Mutating a minibinder against the TFIIS central domain of mouse Death-inducer obliterator 1

Target sequence: IRQNIRRSLKEILWKRVNDSDDLIMTENEVGKIALHIEKEMFNLFQVTDNRYKSKYRSIMFNLKDPKNQGLFHRVLREEISLAKLVRMKPEELVSKELSMWTEKPTKSVIESRTKLLNESK

Starting binder, 87 residues: SEKSILVEFNKDTSLTIVRNGKKAVLIFNEGGFEDQHEVRVEEVLDNALFILETSGLDGEAEKKLRKAVRELFSKEELEAMEKVVNQ

Folding the sequences together gives this model.
Amino acid sequence: IRQNIRRSLKEILWKRVNDSDDLIMTENEVGKIALHIEKEMFNLFQVTDNRYKSKYRSIMFNLKDPKNQGLFHRVLREEISLAKLVRMKPEELVSKELSMWTEKPTKSVIESRTKLLNESK
Amino acid sequence: SEKSILVEFNKDTSLTIVRNGKKAVLIFNEGGFEDQHEVRVEEVLDNALFILETSGLDGEAEKKLRKAVRELFSKEELEAMEKVVNQ
């Protein structure tokens, strides 16, 4: 799992570099950053449990977000510590444009208004 | 019309998709652990598919997911989601 995550991180970062006209980096340099991110995630949890997977998803979703240009630039230019990156809360990872002032629904409201998809009848 | 939908993949895994304007919340439960992610509507399908992959869920789970997404979102939103998936 750790090897696959390193590969996925590299692929996403490399795609962002190739889609950008103002980032000049080699694939090897991007691979080193991807490896370092994964090592910091593992250092934080010491196992590949659900907390590790959750952090991986959070980082991936925000690095993939084309409107979150600040995060991937800071990561690729080493302007943010990768140890800090893996410790950031979700609200710190999202772009300002995605960070909307809306109350999160409570679990009781979600349960009362949620349709179950177990039926195809 | 609906604000959220729950997809049960098996006894231990489920995904709740909660829509809120231009964004949605993906709430994934795996073995009692809750994992939440705020995403834009057009990214819902791509990111939900990524959750299935990272949890080792199979093609039956994908079929259930796609059915739920079709029931929860408009035709225009679904088209935007497919564009993101196919990039």

The site on Death-inducer obliterator 1 has two main parts. A target helix bearing Arg57, Phe61 and Lys64 meets the binder's first helix and its third and fourth strands. Farther along, the target segment from Thr114 to Leu117 pairs with the binder's first strand.

All structures and binding changes here are a computational model's predictions, not observations. Each variant is made from the best design so far, called the parent, and compared with it.

What does I5V/R40E/I51M do to the starting design?

Result: Predicted affinity is far lower. In the parent, Ile5 lies against target Lys115 and Leu117, Arg40 forms a salt bridge with target Asp65, and Ile51 rests on target Arg57 and Phe61. The variant cannot be placed reliably. A glutamate near the target's aspartate may be repelled, but any of the three mutations could be responsible.

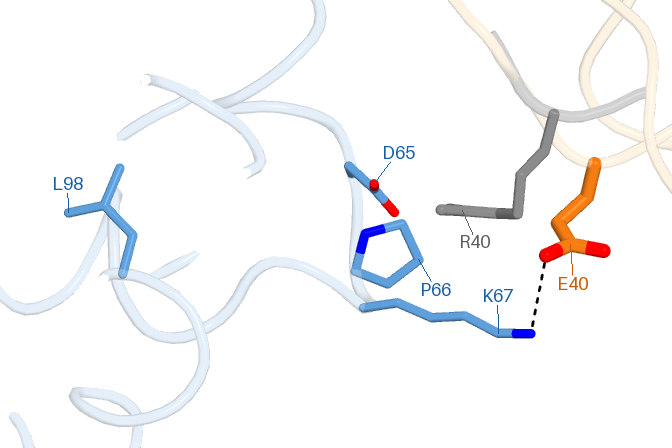
R40E beside target Asp65, Lys67 and Leu98, with the old side chain gray, the new one orange and target residues blue. Throughout, dashed lines are the polar contacts of just the one model drawn; the description keeps to bonds found in a majority of the models.

What about I51L alone?

Result: This variant is expected to be a slightly weaker binder. Leucine still touches target Arg57 and Phe61, but the binder shifts, and its Ser4 loses hydrogen bonds to target Thr114 and Lys115. The side chain's branching may therefore affect how the distant strand sits.

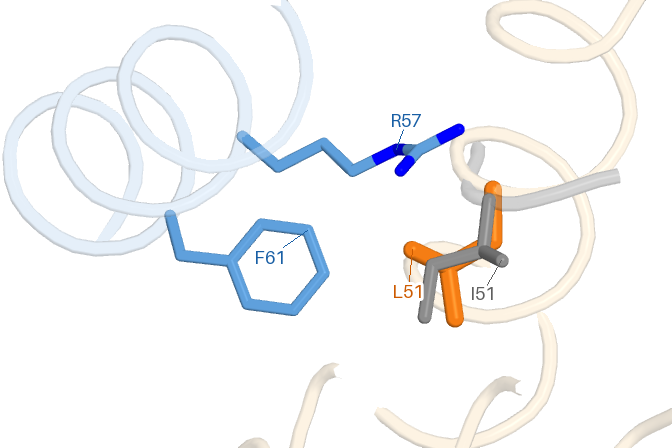
I51L beside target Arg57 and Phe61.

How do two aromatic side chains, I51Y/T54W, fare?

Result: They are predicted to be strongly deleterious. The parent's Thr54 touches target Tyr56 and hydrogen-bonds to target Arg57, close to binder Ile51. No dependable complex emerges for the variant, perhaps because one or both rings are too large for this space.

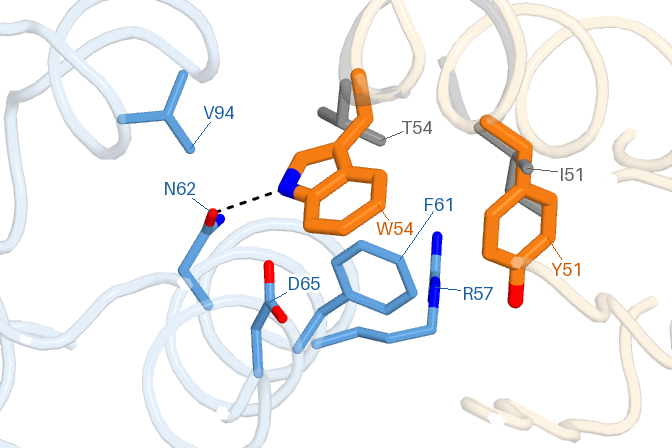
I51Y/T54W with target Arg57, Phe61 and Asp65, the parent overlaid on the variant's pose.

What follows from K23S/F28E in the third strand?

Result: By the model, this variant is much less likely to bind. Binder Lys23 only grazes the target in the parent, whereas Phe28 lies against target Arg57. Losing a ring that suits arginine's flat, charged end is a plausible cause, though the mutations are not separated and the new pose is uncertain.

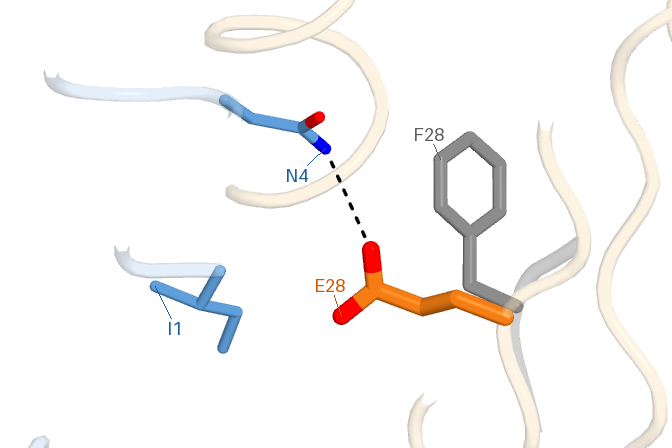
F28E with target Ile1 and Asn4, the parent overlaid on the variant's pose.

How does L6I/K23L/A68W compare?

Result: It is predicted to be neutral, so the parent stays. Binder Leu23 reaches target Leu98 and Trp101, and binder Trp68 touches target Leu117 and hydrogen-bonds to Asn118. However, binder position 6 loses its backbone hydrogen bonds to target Lys115 and Leu117. The gains and losses may cancel.

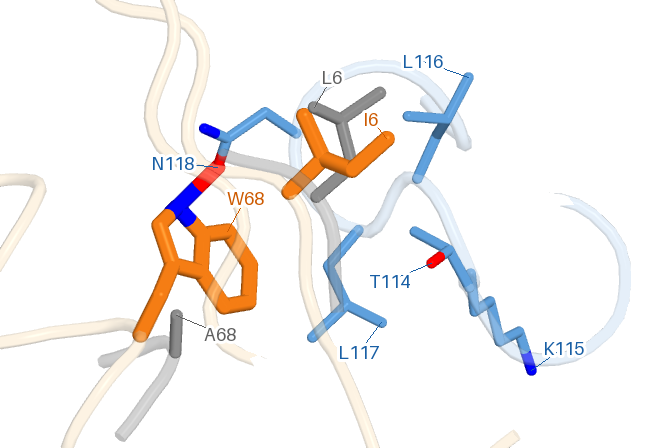
L6I and A68W along target Thr114 to Asn118.

What is the effect of E38P/F50T/I51L?

Result: Predicted affinity is about the same, and the mutations are set aside. Binder Thr50 keeps the phenylalanine's contacts with target Met60 and Phe61 but gives up Tyr56 and Arg57. In a shifted pose, binder Leu51 adds a backbone hydrogen bond to target Arg57, while binder Pro38 stays peripheral. The ring at position 50 appears dispensable in this combination.

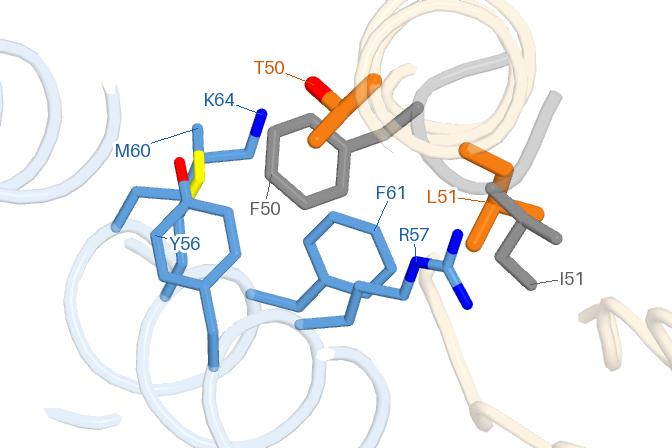
F50T and I51L facing target Tyr56, Arg57, Met60 and Phe61.

Where does T13V/T16V/R40Y lead?

Result: It is predicted to diminish binding. Binder positions 13 and 16 have little or no target contact before or after. Binder Tyr40 makes hydrogen bonds to target Ser95 and the Leu98 backbone, but lacks arginine's salt bridge to target Asp65. That lost charge pair is the likeliest explanation, although it is not isolated.

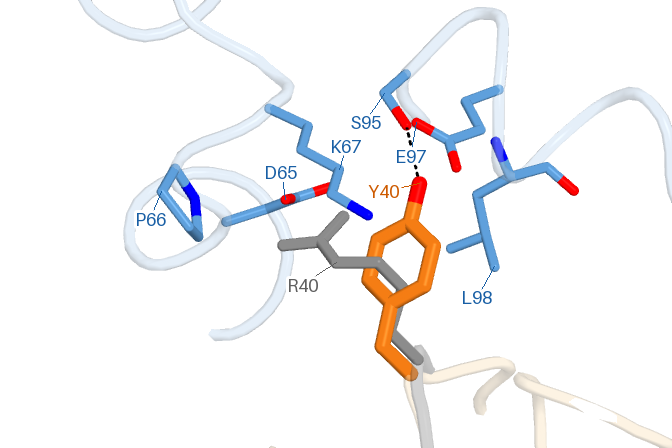
R40Y among target Asp65, Lys67, Ser95, Glu97 and Leu98.

Does K67Q, in the binder's second helix, make a difference?

Result: The mutation is predicted to be neutral and is not kept. Glutamine preserves the contact with target Leu117 and adds a hydrogen bond to Asn118, while binder Ser4 loses one to target Thr114. A new hydrogen bond need not bring a net gain.

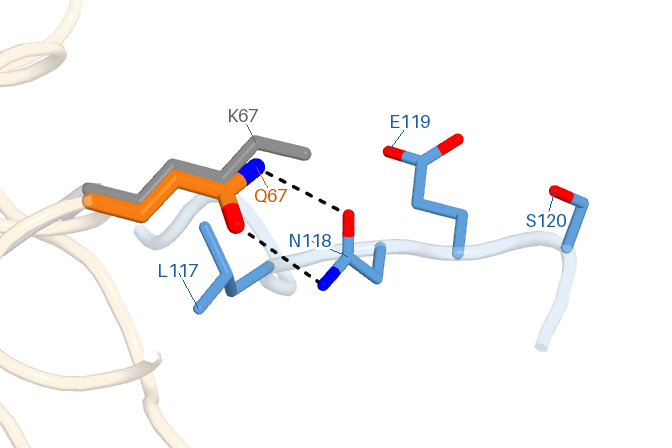
Binder mutation K67Q near target Leu117 and Asn118.

What happens with T16W/E30Q/T54Q?

Result: The variant is expected to be a far weaker binder. In the parent, Thr16 skims target Ile110 and Thr114, Glu30 makes a backbone hydrogen bond to target Asn50, and Thr54 bonds to target Arg57. The new arrangement is too uncertain to interpret. Both variants that enlarge Thr54 fare badly, suggesting limited room, though each carries other mutations.

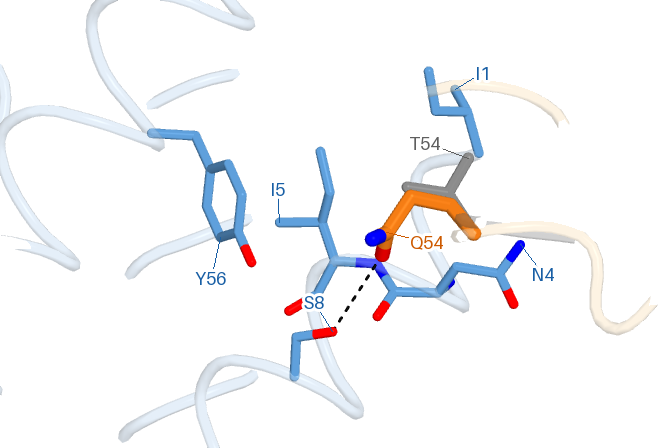
T54Q with target Ile1, Asn4 and Tyr56, the parent overlaid on the variant's pose.

What does V25M do in the third strand?

Result: Predicted affinity is slightly higher, and this variant becomes the parent. Valine has no lasting target contact, but the longer, flexible methionine reaches target Trp101. Binder Asn20 and Glu38 also settle against that ring, so covering its surface probably explains the small gain.

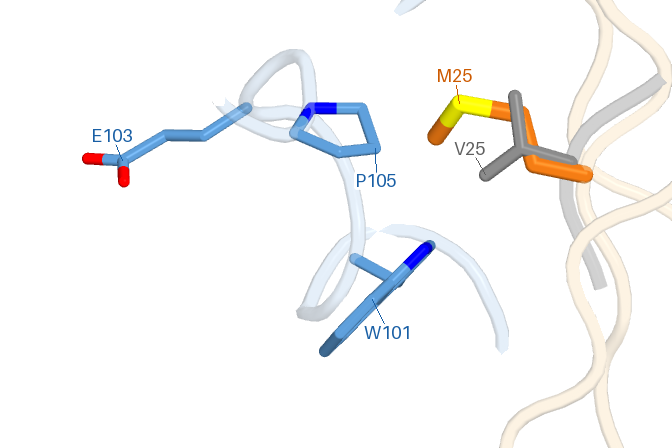
V25M near target Trp101, Glu103 and Pro105.

How does this parent respond to E2M/E43N?

Result: The pair is predicted to boost binding greatly and is carried forward. Binder Glu2 hardly meets target Arg113, whereas methionine lies against target Pro105, Val109 and Arg113. Binder Asn43 removes a negative charge beside target Asp65, and binder Glu42 gains a salt bridge to target Lys67. Added nonpolar contact and reduced repulsion could both contribute, apparently outweighing lost hydrogen bonds to target Arg57 and Lys64.

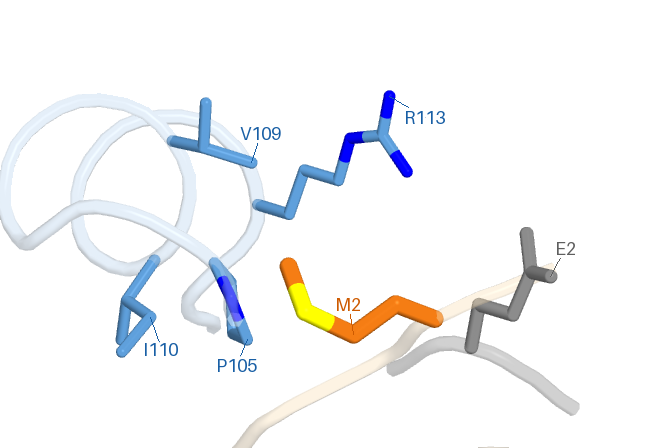
E2M beside target Pro105, Val109, Ile110 and Arg113.

What comes of adding K3R/E34I/F50I?

Result: By the model, this variant is more likely to bind, and it becomes the parent. Binder Ile50 touches target Phe61 and Lys64, where phenylalanine spanned Tyr56, Arg57, Met60 and Phe61. Binder Ser55 regains its hydrogen bond to target Arg57, and binder Met2 now meets target Lys115. Binder Ile34 has no stable contact, and Arg3 sits near the like-charged target Arg113. A better fit at position 50 is thus plausible but unproven.

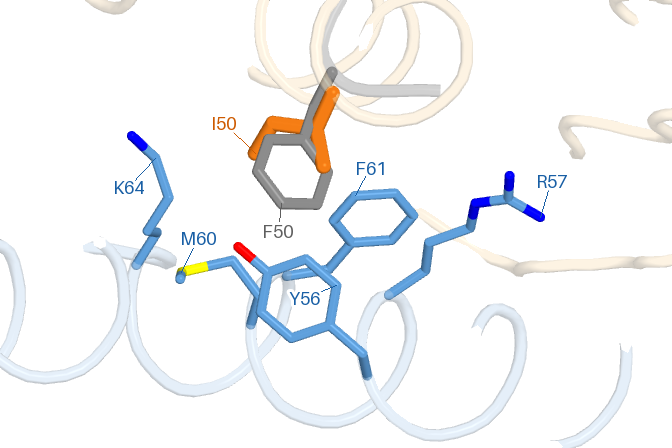
F50I facing target Tyr56, Arg57, Met60, Phe61 and Lys64.

How do three tyrosines, S4Y/A24Y/K67Y, compare?

Result: Predicted affinity is essentially unchanged, and the parent is retained. The binder shifts and none of the tyrosines holds a target contact. Its Ser4 hydrogen bonds to target Arg113, Thr114 and Lys115 disappear, while binder Phe33 and Gln87 pick up target Ser54 and Lys15, respectively. The contacts do not readily explain why so little is lost overall.

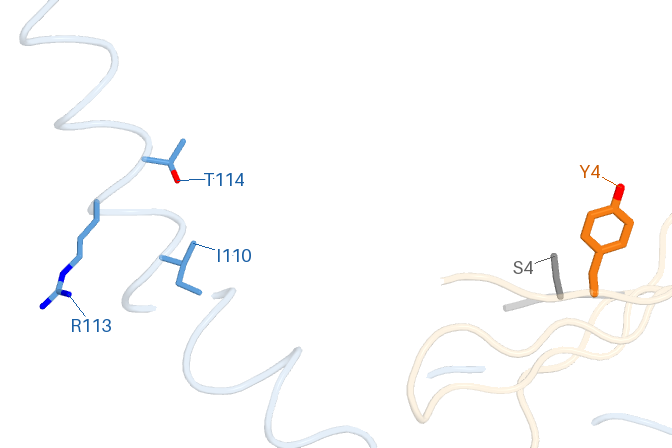
S4Y with target Ile110, Arg113 and Thr114.

What is the effect of A24V/F33Y?

Result: The pair is predicted to be neutral and is not adopted. Binder Tyr33 lies against target Asn50 and Arg51 just as phenylalanine does, and binder Val24, like alanine, only brushes target Trp101. The added atoms seem to find little to do.

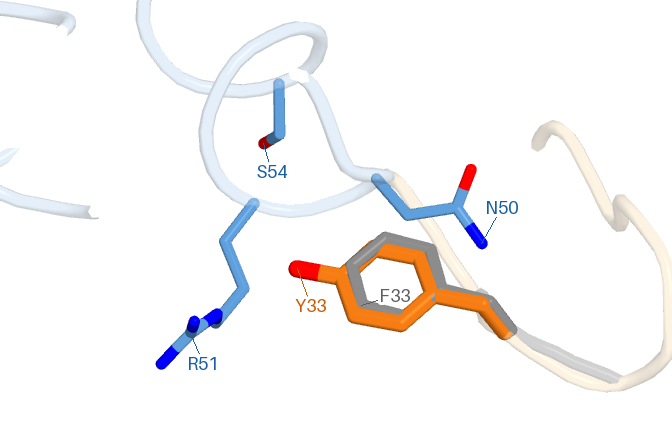
F33Y beside target Asn50, Arg51 and Ser54.

The best design overall carries E2M/K3R/V25M/E34I/E43N/F50I and is expected to be a much stronger binder than the start.

Final sequence: SMRSILVEFNKDTSLTIVRNGKKAMLIFNEGGFIDQHEVRVENVLDNALIILETSGLDGEAEKKLRKAVRELFSKEELEAMEKVVNQ

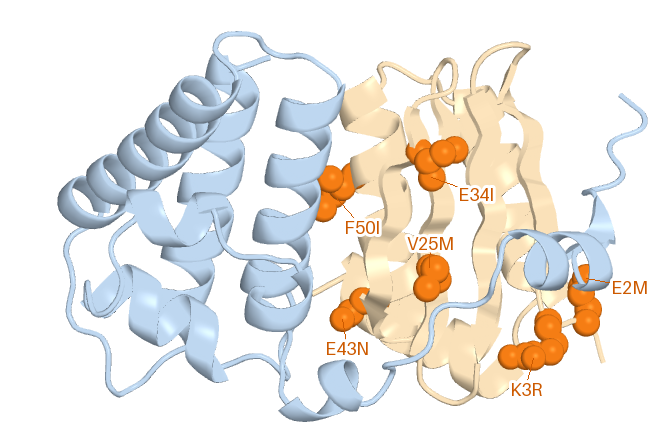
The whole final complex, with the target pale blue, the binder pale orange and side chains that differ from the start as orange spheres.

What does this target want from a binder? Along the target helix, the predictions favor compact side chains, with binder Ile50 and Ile51 on target Phe61, and binder Thr54 and Ser55 hydrogen-bonding to target Arg57. The binder's aromatic Phe28 and acidic Asp35 also engage that arginine. Near target Asp65, they favor a positive residue at binder position 40 and a neutral polar one at 43.

Elsewhere, the favored design pairs with the target strand through binder Ser4 and Leu6, although some loss of this pairing is tolerated. It offers flexible nonpolar side chains at positions 2 and 25, the latter reaching target Trp101. Only V25M among the retained mutations is tested alone.

The predictions argue against bulky residues at binder positions 51 and 54, an acid in place of Phe28, and loss of the positive charge at 40. Each of these cautions rests on variants with several mutations.